Mutating a nanobody against a glutaredoxin domain-containing protein

The target is a glutaredoxin domain-containing protein from Flavobacteriales.

Target sequence: MKIKIYGADWCIDCLNLKNYLESKNIRYEYIIITNNKEASDFVQEINNGKKIIPTIDIEGKVYANPNINELNKILKLN

Starting nanobody, numbered sequentially along the chain: QVQLVESGGGSVQAGGSLRLSCAASGRTSSIFLMAWFRQAPGKERENVAVIFKSGRVTYYAESVKGRFTISRDNAKNTVYLQMNSLKPEDTAVYYCAARTERGTGFLEPKDYDYWGQGTQVTVSS

Predicted starting complex, target first:
Amino acid sequence: MKIKIYGADWCIDCLNLKNYLESKNIRYEYIIITNNKEASDFVQEINNGKKIIPTIDIEGKVYANPNINELNKILKLN
Amino acid sequence: QVQLVESGGGSVQAGGSLRLSCAASGRTSSIFLMAWFRQAPGKERENVAVIFKSGRVTYYAESVKGRFTISRDNAKNTVYLQMNSLKPEDTAVYYCAARTERGTGFLEPKDYDYWGQGTQVTVSS
């Protein structure tokens, strides 16, 4: 399963998402959008012009700042 | 309501290049997403590249990164796929696809509403 997280080092929700996935032994690629125009453009395009972080891409399905319940359903956890 | 017509397919030797075109007609202002897919004999249709409405955001399958470039000309309502360094495993029917409704997915055939007829690309060794 290919998982990408678009976020930033100062982003609390992004850190919480990373910690949660790691606690479940789920691998992911973390992409910092600060000073990364390509990544920032992707996040904005998906979110109607808004830089919503974290934005998670799971096998080409994109979710803006999902809560834990939503994430569990998407990843089929519990 | 949207029609897609592919062109530019053909036969080429490995290492060669081809440029595919996909002309869109109809209610093209509502197109949110356009993509190229391909299907080799006996295999499932797979995503090759995606371009979003702005033209600035693209996605590529890992097997084609660095070799293929998707682009669009909004004035002509046309999307292009420049294919360089072609390999025999790139041999397939290439399909153009478009989506007018928003959704979360962009990599599966079911994520797209409109399809072209396909254009054959054959790469010989």

All structures and effects described here come from computational prediction, and none has been confirmed by experiment.

Trial 1. What happens with p.Lys53Asn + p.Val57Gly + p.Arg102Tyr, spanning the nanobody's CDR2 and CDR3? Prediction: The combination impairs binding, so the starting design remains the parent, the design to be mutated next. Two positive charges and a branched hydrophobic side chain are removed. Neither version has a reliable placement on the target, so contacts cannot explain the loss.

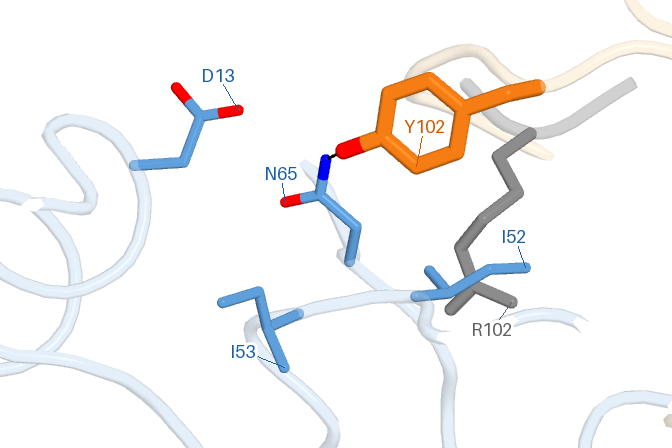
The p.Arg102Tyr site near target Asp13, Ile52, Ile53 and Asn65, with the old binder laid onto the new pose, the old side chain gray, the new one orange and target residues blue. Here and below, any dashes link polar atoms that lie close in one sampled model; the text counts only contacts that most of the models share.

Trial 2. What does p.Thr104Val do in CDR3? Prediction: Binding is essentially unchanged, and the parent stays. With a methyl in place of threonine's hydroxyl, the model does settle on a pose: Val104 lies against target Lys61 and Tyr63 and forms a backbone-to-backbone hydrogen bond with target Val62. These contacts bring no clear advantage.

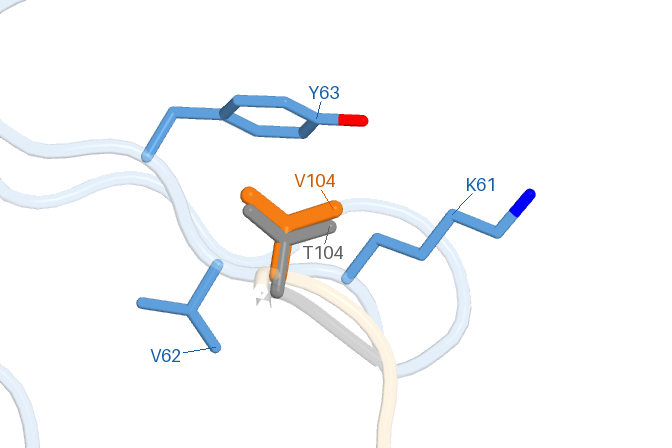
Close-up of p.Thr104Val with target Lys61, Val62 and Tyr63.

Trial 3. How does p.Lys110Ile, further along CDR3, affect the design? Prediction: It leaves binding about the same and is not kept. A positive side chain gives way to a hydrophobic one, but Ile110 finds no lasting partner on the target, which may be why the swap matters little.

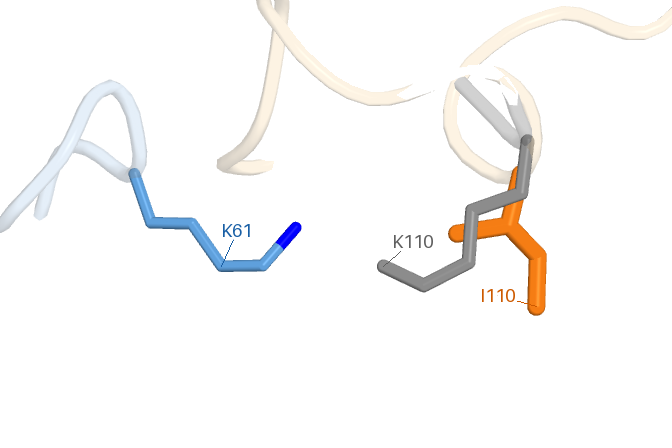
Close-up of p.Lys110Ile with target Lys61.

Trial 4. What follows from p.Val57Ile in CDR2 + p.Phe106Val + p.Leu107Ile in CDR3? Prediction: Binding is impaired, and the parent is retained. All three positions stay hydrophobic, although 106 loses its aromatic ring. The pose is uncertain before and after, leaving no contacts to account for the result.

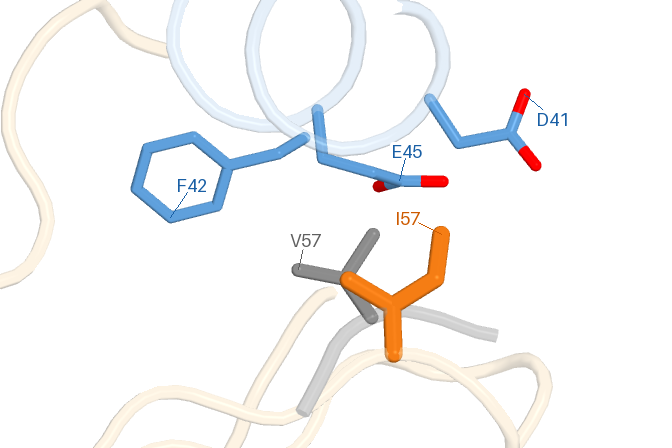
Close-up of p.Val57Ile with target Asp41, Phe42 and Glu45.

Trial 5. What is the effect of p.Phe106Tyr in CDR3? Prediction: It greatly improves binding, and this variant becomes the parent. The nanobody now takes a defined position, with Tyr106 resting against target Phe42, Gly60 and Val62. Tyr106 also hydrogen-bonds to target Asp57 and pairs its backbone with that of Gly60. The only addition is a hydroxyl, which probably anchors the ring by donating a hydrogen bond to the aspartate.

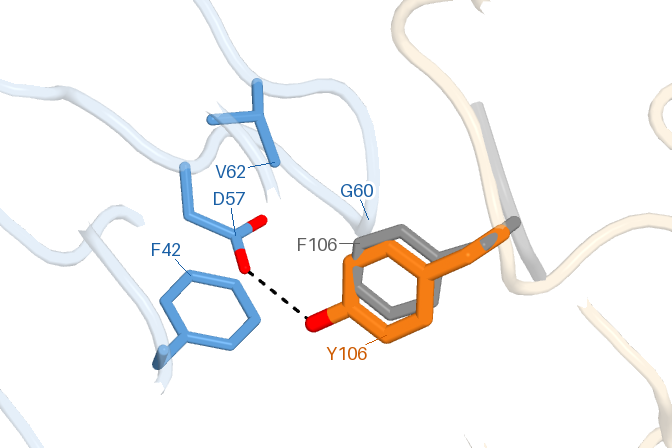
Close-up of p.Phe106Tyr with target Phe42, Asp57, Gly60 and Val62.

Trial 6. How does CDR3 respond to p.Arg102Glu + p.Thr104Ile + p.Tyr106Trp? Prediction: The set severely impairs binding and is discarded. In the parent, Arg102 hydrogen-bonds to target Asn48, Thr104 lies against target Val62 and Tyr63, and Tyr106 reaches target Asp57. The variant has no dependable pose. Losing the tyrosine hydroxyl is a plausible cause, but the charge reversal at 102 or the added bulk could also contribute.

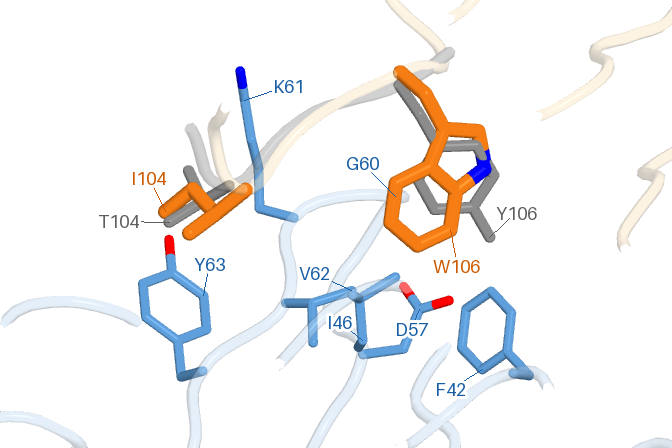
Close-up of p.Tyr106Trp and p.Thr104Ile with target residues including Phe42, Asp57, Val62 and Tyr63.

Trial 7. What does p.Tyr106Gln do on its own? Prediction: Binding is sharply impaired, so Tyr106 stays. The model can no longer place the nanobody with confidence. Glutamine can donate hydrogen bonds, but it is shorter and more flexible, with no ring to lay against target Phe42, Gly60 and Val62. A polar tip alone appears insufficient here.

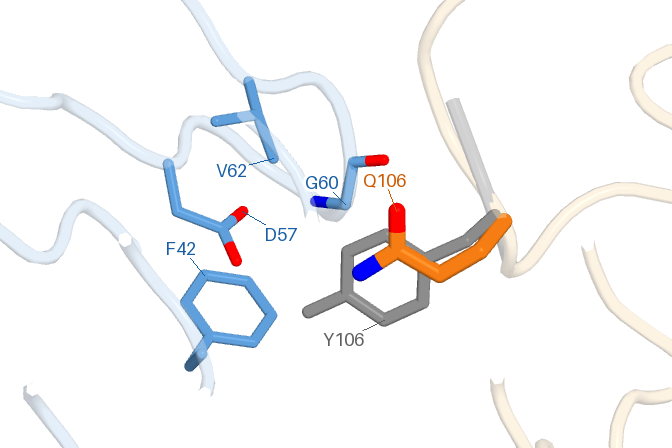
The p.Tyr106Gln variant laid onto the earlier design's pose, with target Phe42, Asp57, Gly60 and Val62.

Trial 8. What comes of p.Phe52Trp in CDR2? Prediction: The mutation improves binding and is carried into the new parent. Phe52 touches Glu45 and Ile46 on a target helix, and Trp52 keeps both while extending to target Phe42. Elsewhere, nanobody Thr104 gains contact with target Lys61, and Tyr106 gives up its contact with Phe42. The larger ring system probably covers the helix's hydrophobic face more fully.

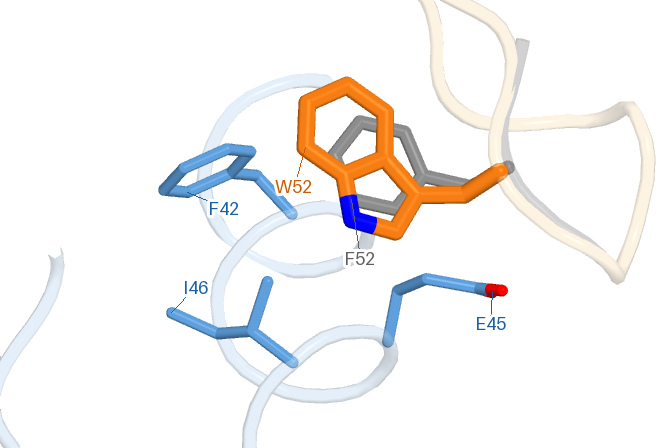
Close-up of p.Phe52Trp with target Phe42, Glu45 and Ile46.

Trial 9. How does the design fare with p.Ser54Lys + p.Val57Tyr in CDR2 + p.Arg102Leu in CDR3? Prediction: Binding is heavily impaired, and the parent stands. In the parent, Ser54 hydrogen-bonds to target Glu45 through both backbone and side chain, Val57 sits against target Asp41, Phe42 and Glu45, and Arg102 bonds to target Asn48. No credible pose survives the mutations. Larger residues may crowd the helix, and leucine's side chain cannot hydrogen-bond, but these effects cannot be separated.

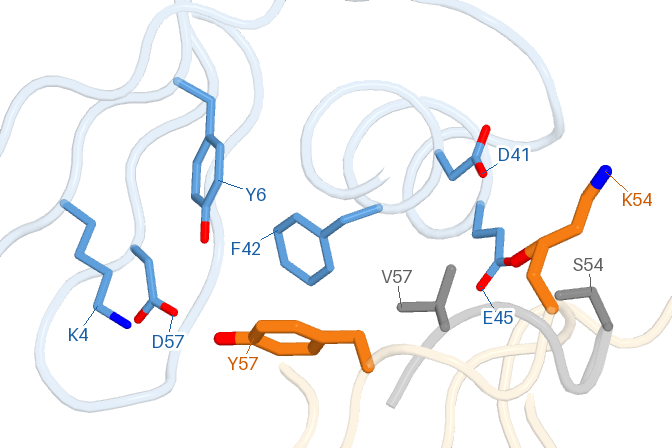
Close-up of p.Val57Tyr and p.Ser54Lys with target residues including Asp41, Phe42 and Glu45.

Trial 10. What results from p.Arg99Gln + p.Arg102Lys + p.Thr104Val in CDR3? Prediction: Together they improve binding, and all three pass into the parent. Position 99 has no persistent target contact in either form. Lys102 keeps the hydrogen bond to target Asn48 without arginine's packing against it. Val104 retains contact with target Lys61 and Tyr63 and the backbone bond to Val62, but no longer packs against Val62. These contacts do not explain the gain, and no single mutation can be credited.

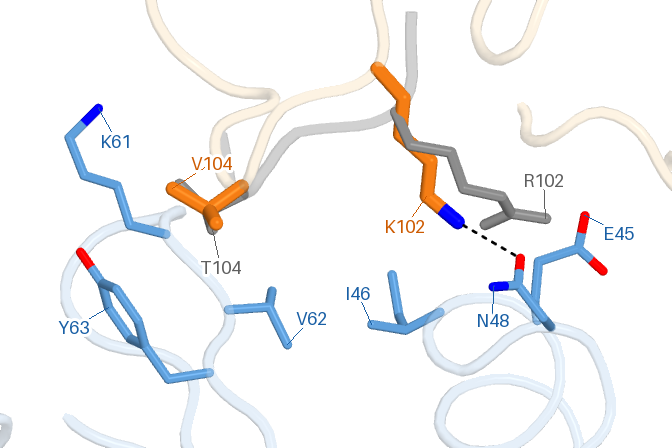
Close-up of p.Thr104Val and p.Arg102Lys with target residues including Asn48, Lys61, Val62 and Tyr63.

Trial 11. What happens with p.Trp52Lys in CDR2? Prediction: It strongly impairs binding, and Trp52 is kept. Lysine could in principle pair with target Glu45, yet the variant has no well-defined pose. Its narrow, charged side chain is probably a poor substitute for a broad ring over target Phe42 and Ile46.

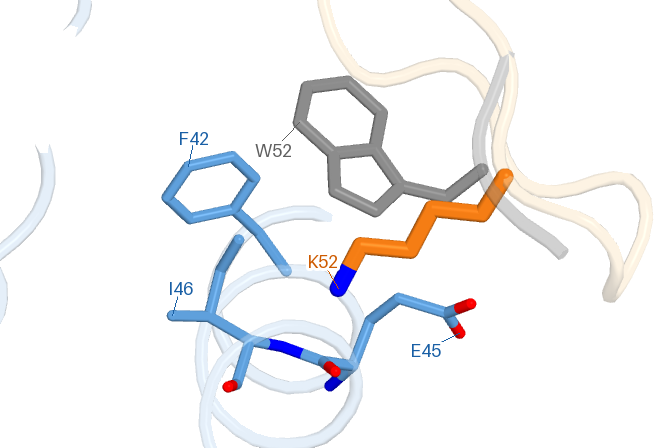
The p.Trp52Lys variant laid onto the earlier design's pose, with target Phe42, Glu45 and Ile46.

Trial 12. What does the reversion p.Tyr106Phe do in this parent? Prediction: Binding is greatly impaired, so the tyrosine remains. Phe106 still lies against target Gly60 and Val62 and keeps the backbone bond to Gly60, but both the hydrogen bond and the packing with target Asp57 disappear. This comparison isolates the hydroxyl and suggests that its bond to Asp57 is central to the interface.

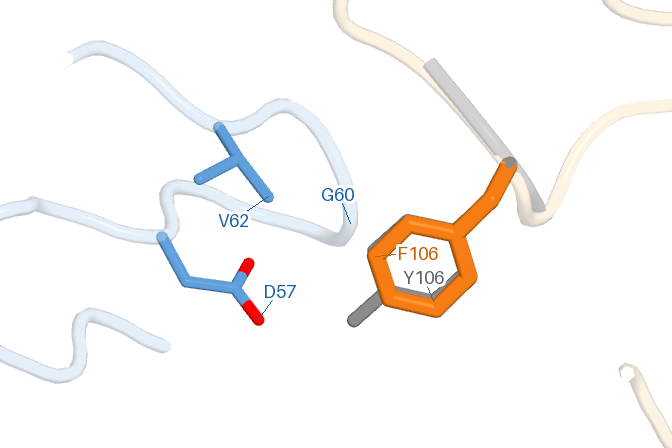
Close-up of p.Tyr106Phe with target Asp57, Gly60 and Val62.

Trial 13. How does p.Ser54Gln play out in CDR2? Prediction: The mutation impairs binding and is dropped. Gln54 merely leans on target Glu45, whereas serine forms backbone and side-chain hydrogen bonds to it. Nanobody Lys53 also loses its backbone bond to Glu45, and a new contact between nanobody Arg56 and target Asp41 does not compensate. Serine's small size probably lets the loop close around the glutamate.

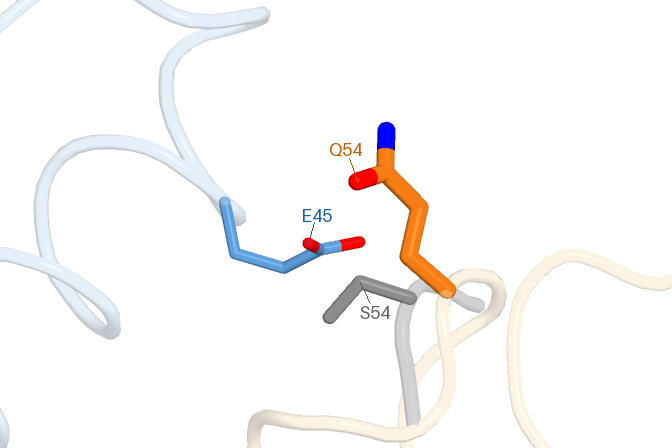
Close-up of p.Ser54Gln with target Glu45.

Trial 14. What is the outcome of p.Gly105Met in CDR3? Prediction: A large impairment of binding follows, and the parent is unchanged. Gly105 only grazes target Gly60 and Lys61. Met105 gains packing against Lys61, but neighbouring Val104 loses its contacts with target Lys61 and Tyr63. The new side chain may displace that neighbour, or the loop may need a backbone shape that glycine adopts more easily.

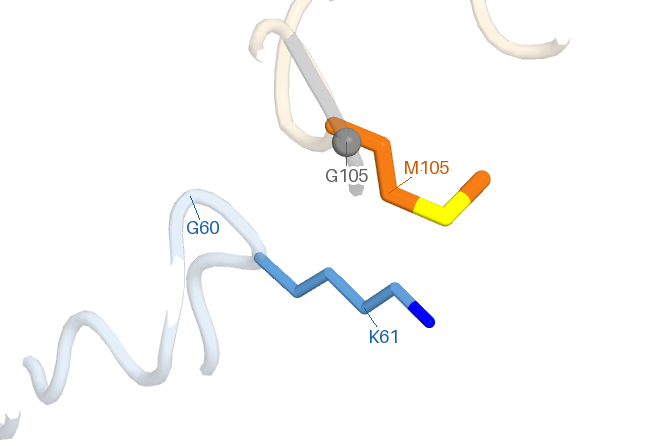
Close-up of p.Gly105Met with target Gly60 and Lys61.

Trial 15. How does p.Trp52Tyr compare with the parent? Prediction: It impairs binding and is not adopted. Tyr52 touches target Glu45 and Ile46 but misses Phe42, just as phenylalanine does at this position. A single ring seems too small to span all three residues.

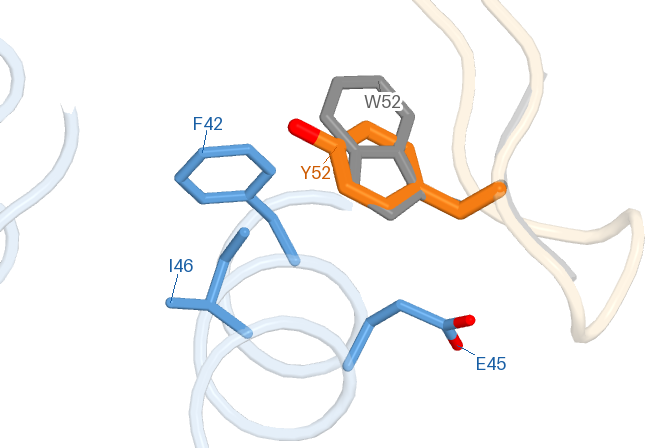
Close-up of p.Trp52Tyr with target Phe42, Glu45 and Ile46.

Trial 16. What does p.Leu33Ile do in CDR1? Prediction: It makes no appreciable difference to binding, and Leu33 stays. Neither residue keeps up a contact with the target, so exchanging these similarly sized hydrophobic side chains probably leaves the interface undisturbed.

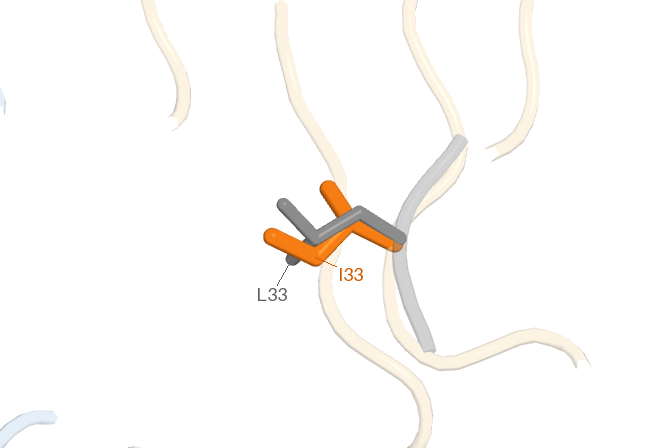
Close-up of p.Leu33Ile, with no target residue near enough to be drawn.

Trial 17. What follows from p.Trp52Arg in CDR2? Prediction: Binding is severely impaired, and the parent keeps its tryptophan. Arg52 touches target Phe42 and Glu45 and forms a salt bridge with Glu45, but loses Ile46. Nanobody Lys53 and Ser54 lose their backbone bonds to Glu45, and Val57 loses contact with target Asp41. The salt bridge apparently cannot make up for the lost hydrophobic cover and loop hydrogen bonds.

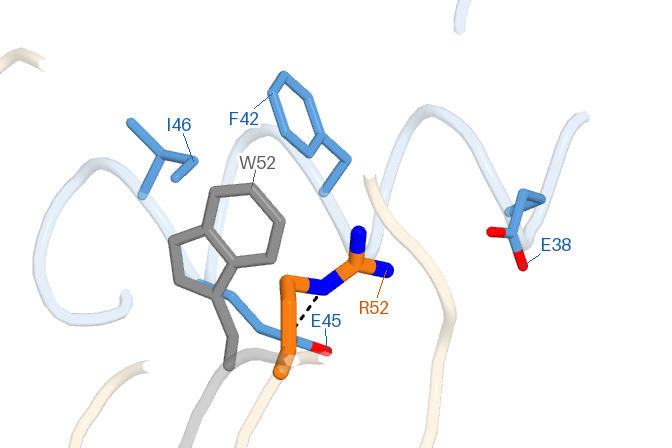
Close-up of p.Trp52Arg with target Glu38, Phe42, Glu45 and Ile46.

The best design overall comes from trial 10 and carries p.Phe52Trp + p.Arg99Gln + p.Arg102Lys + p.Thr104Val + p.Phe106Tyr. It is predicted to bind far better than the starting nanobody, with moderate confidence in the modelled interface.

Final sequence: QVQLVESGGGSVQAGGSLRLSCAASGRTSSIFLMAWFRQAPGKERENVAVIWKSGRVTYYAESVKGRFTISRDNAKNTVYLQMNSLKPEDTAVYYCAAQTEKGVGYLEPKDYDYWGQGTQVTVSS

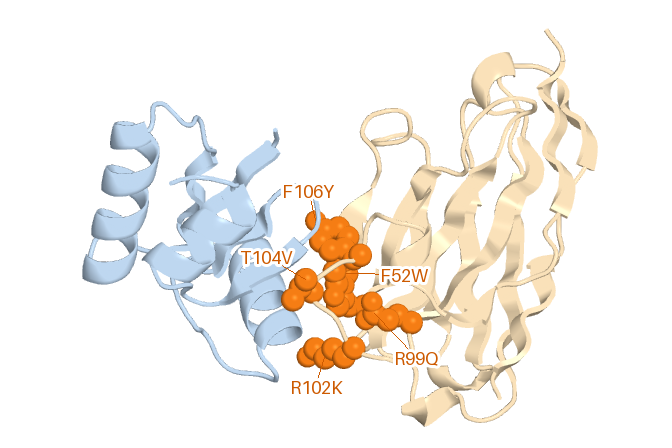
The whole final complex, with the target pale blue, the binder pale orange and side chains that differ from the start shown as orange spheres.

What does this target want from a binder? The predictions favor two aromatic anchors. Against the target's strands, nanobody position 106 calls for tyrosine, with its ring on Gly60 and Val62 and its hydroxyl reaching Asp57. Against the helix, position 52 does best with tryptophan, broad enough to span Phe42, Glu45 and Ile46.

Around these anchors, the predictions favor a small serine at 54, which joins the Lys53 backbone in bonding to target Glu45, and glycine at 105. The best design also places Val57 on the helix, a hydrogen-bond donor at 102 beside target Asn48, a compact Val104 pairing its backbone with target Val62, and Leu107 on target Gly60, though the side-chain preferences there are less certain. Nanobody Lys110 sits near the like-charged target Lys61, but replacing it in the starting design makes little difference.

The predictions argue against removing the ring or hydroxyl at 106, using a single ring or a positive charge at 52, and putting longer side chains at 54 or 105. At those last three positions, a new contact does not pay when it costs the neighbouring residues theirs.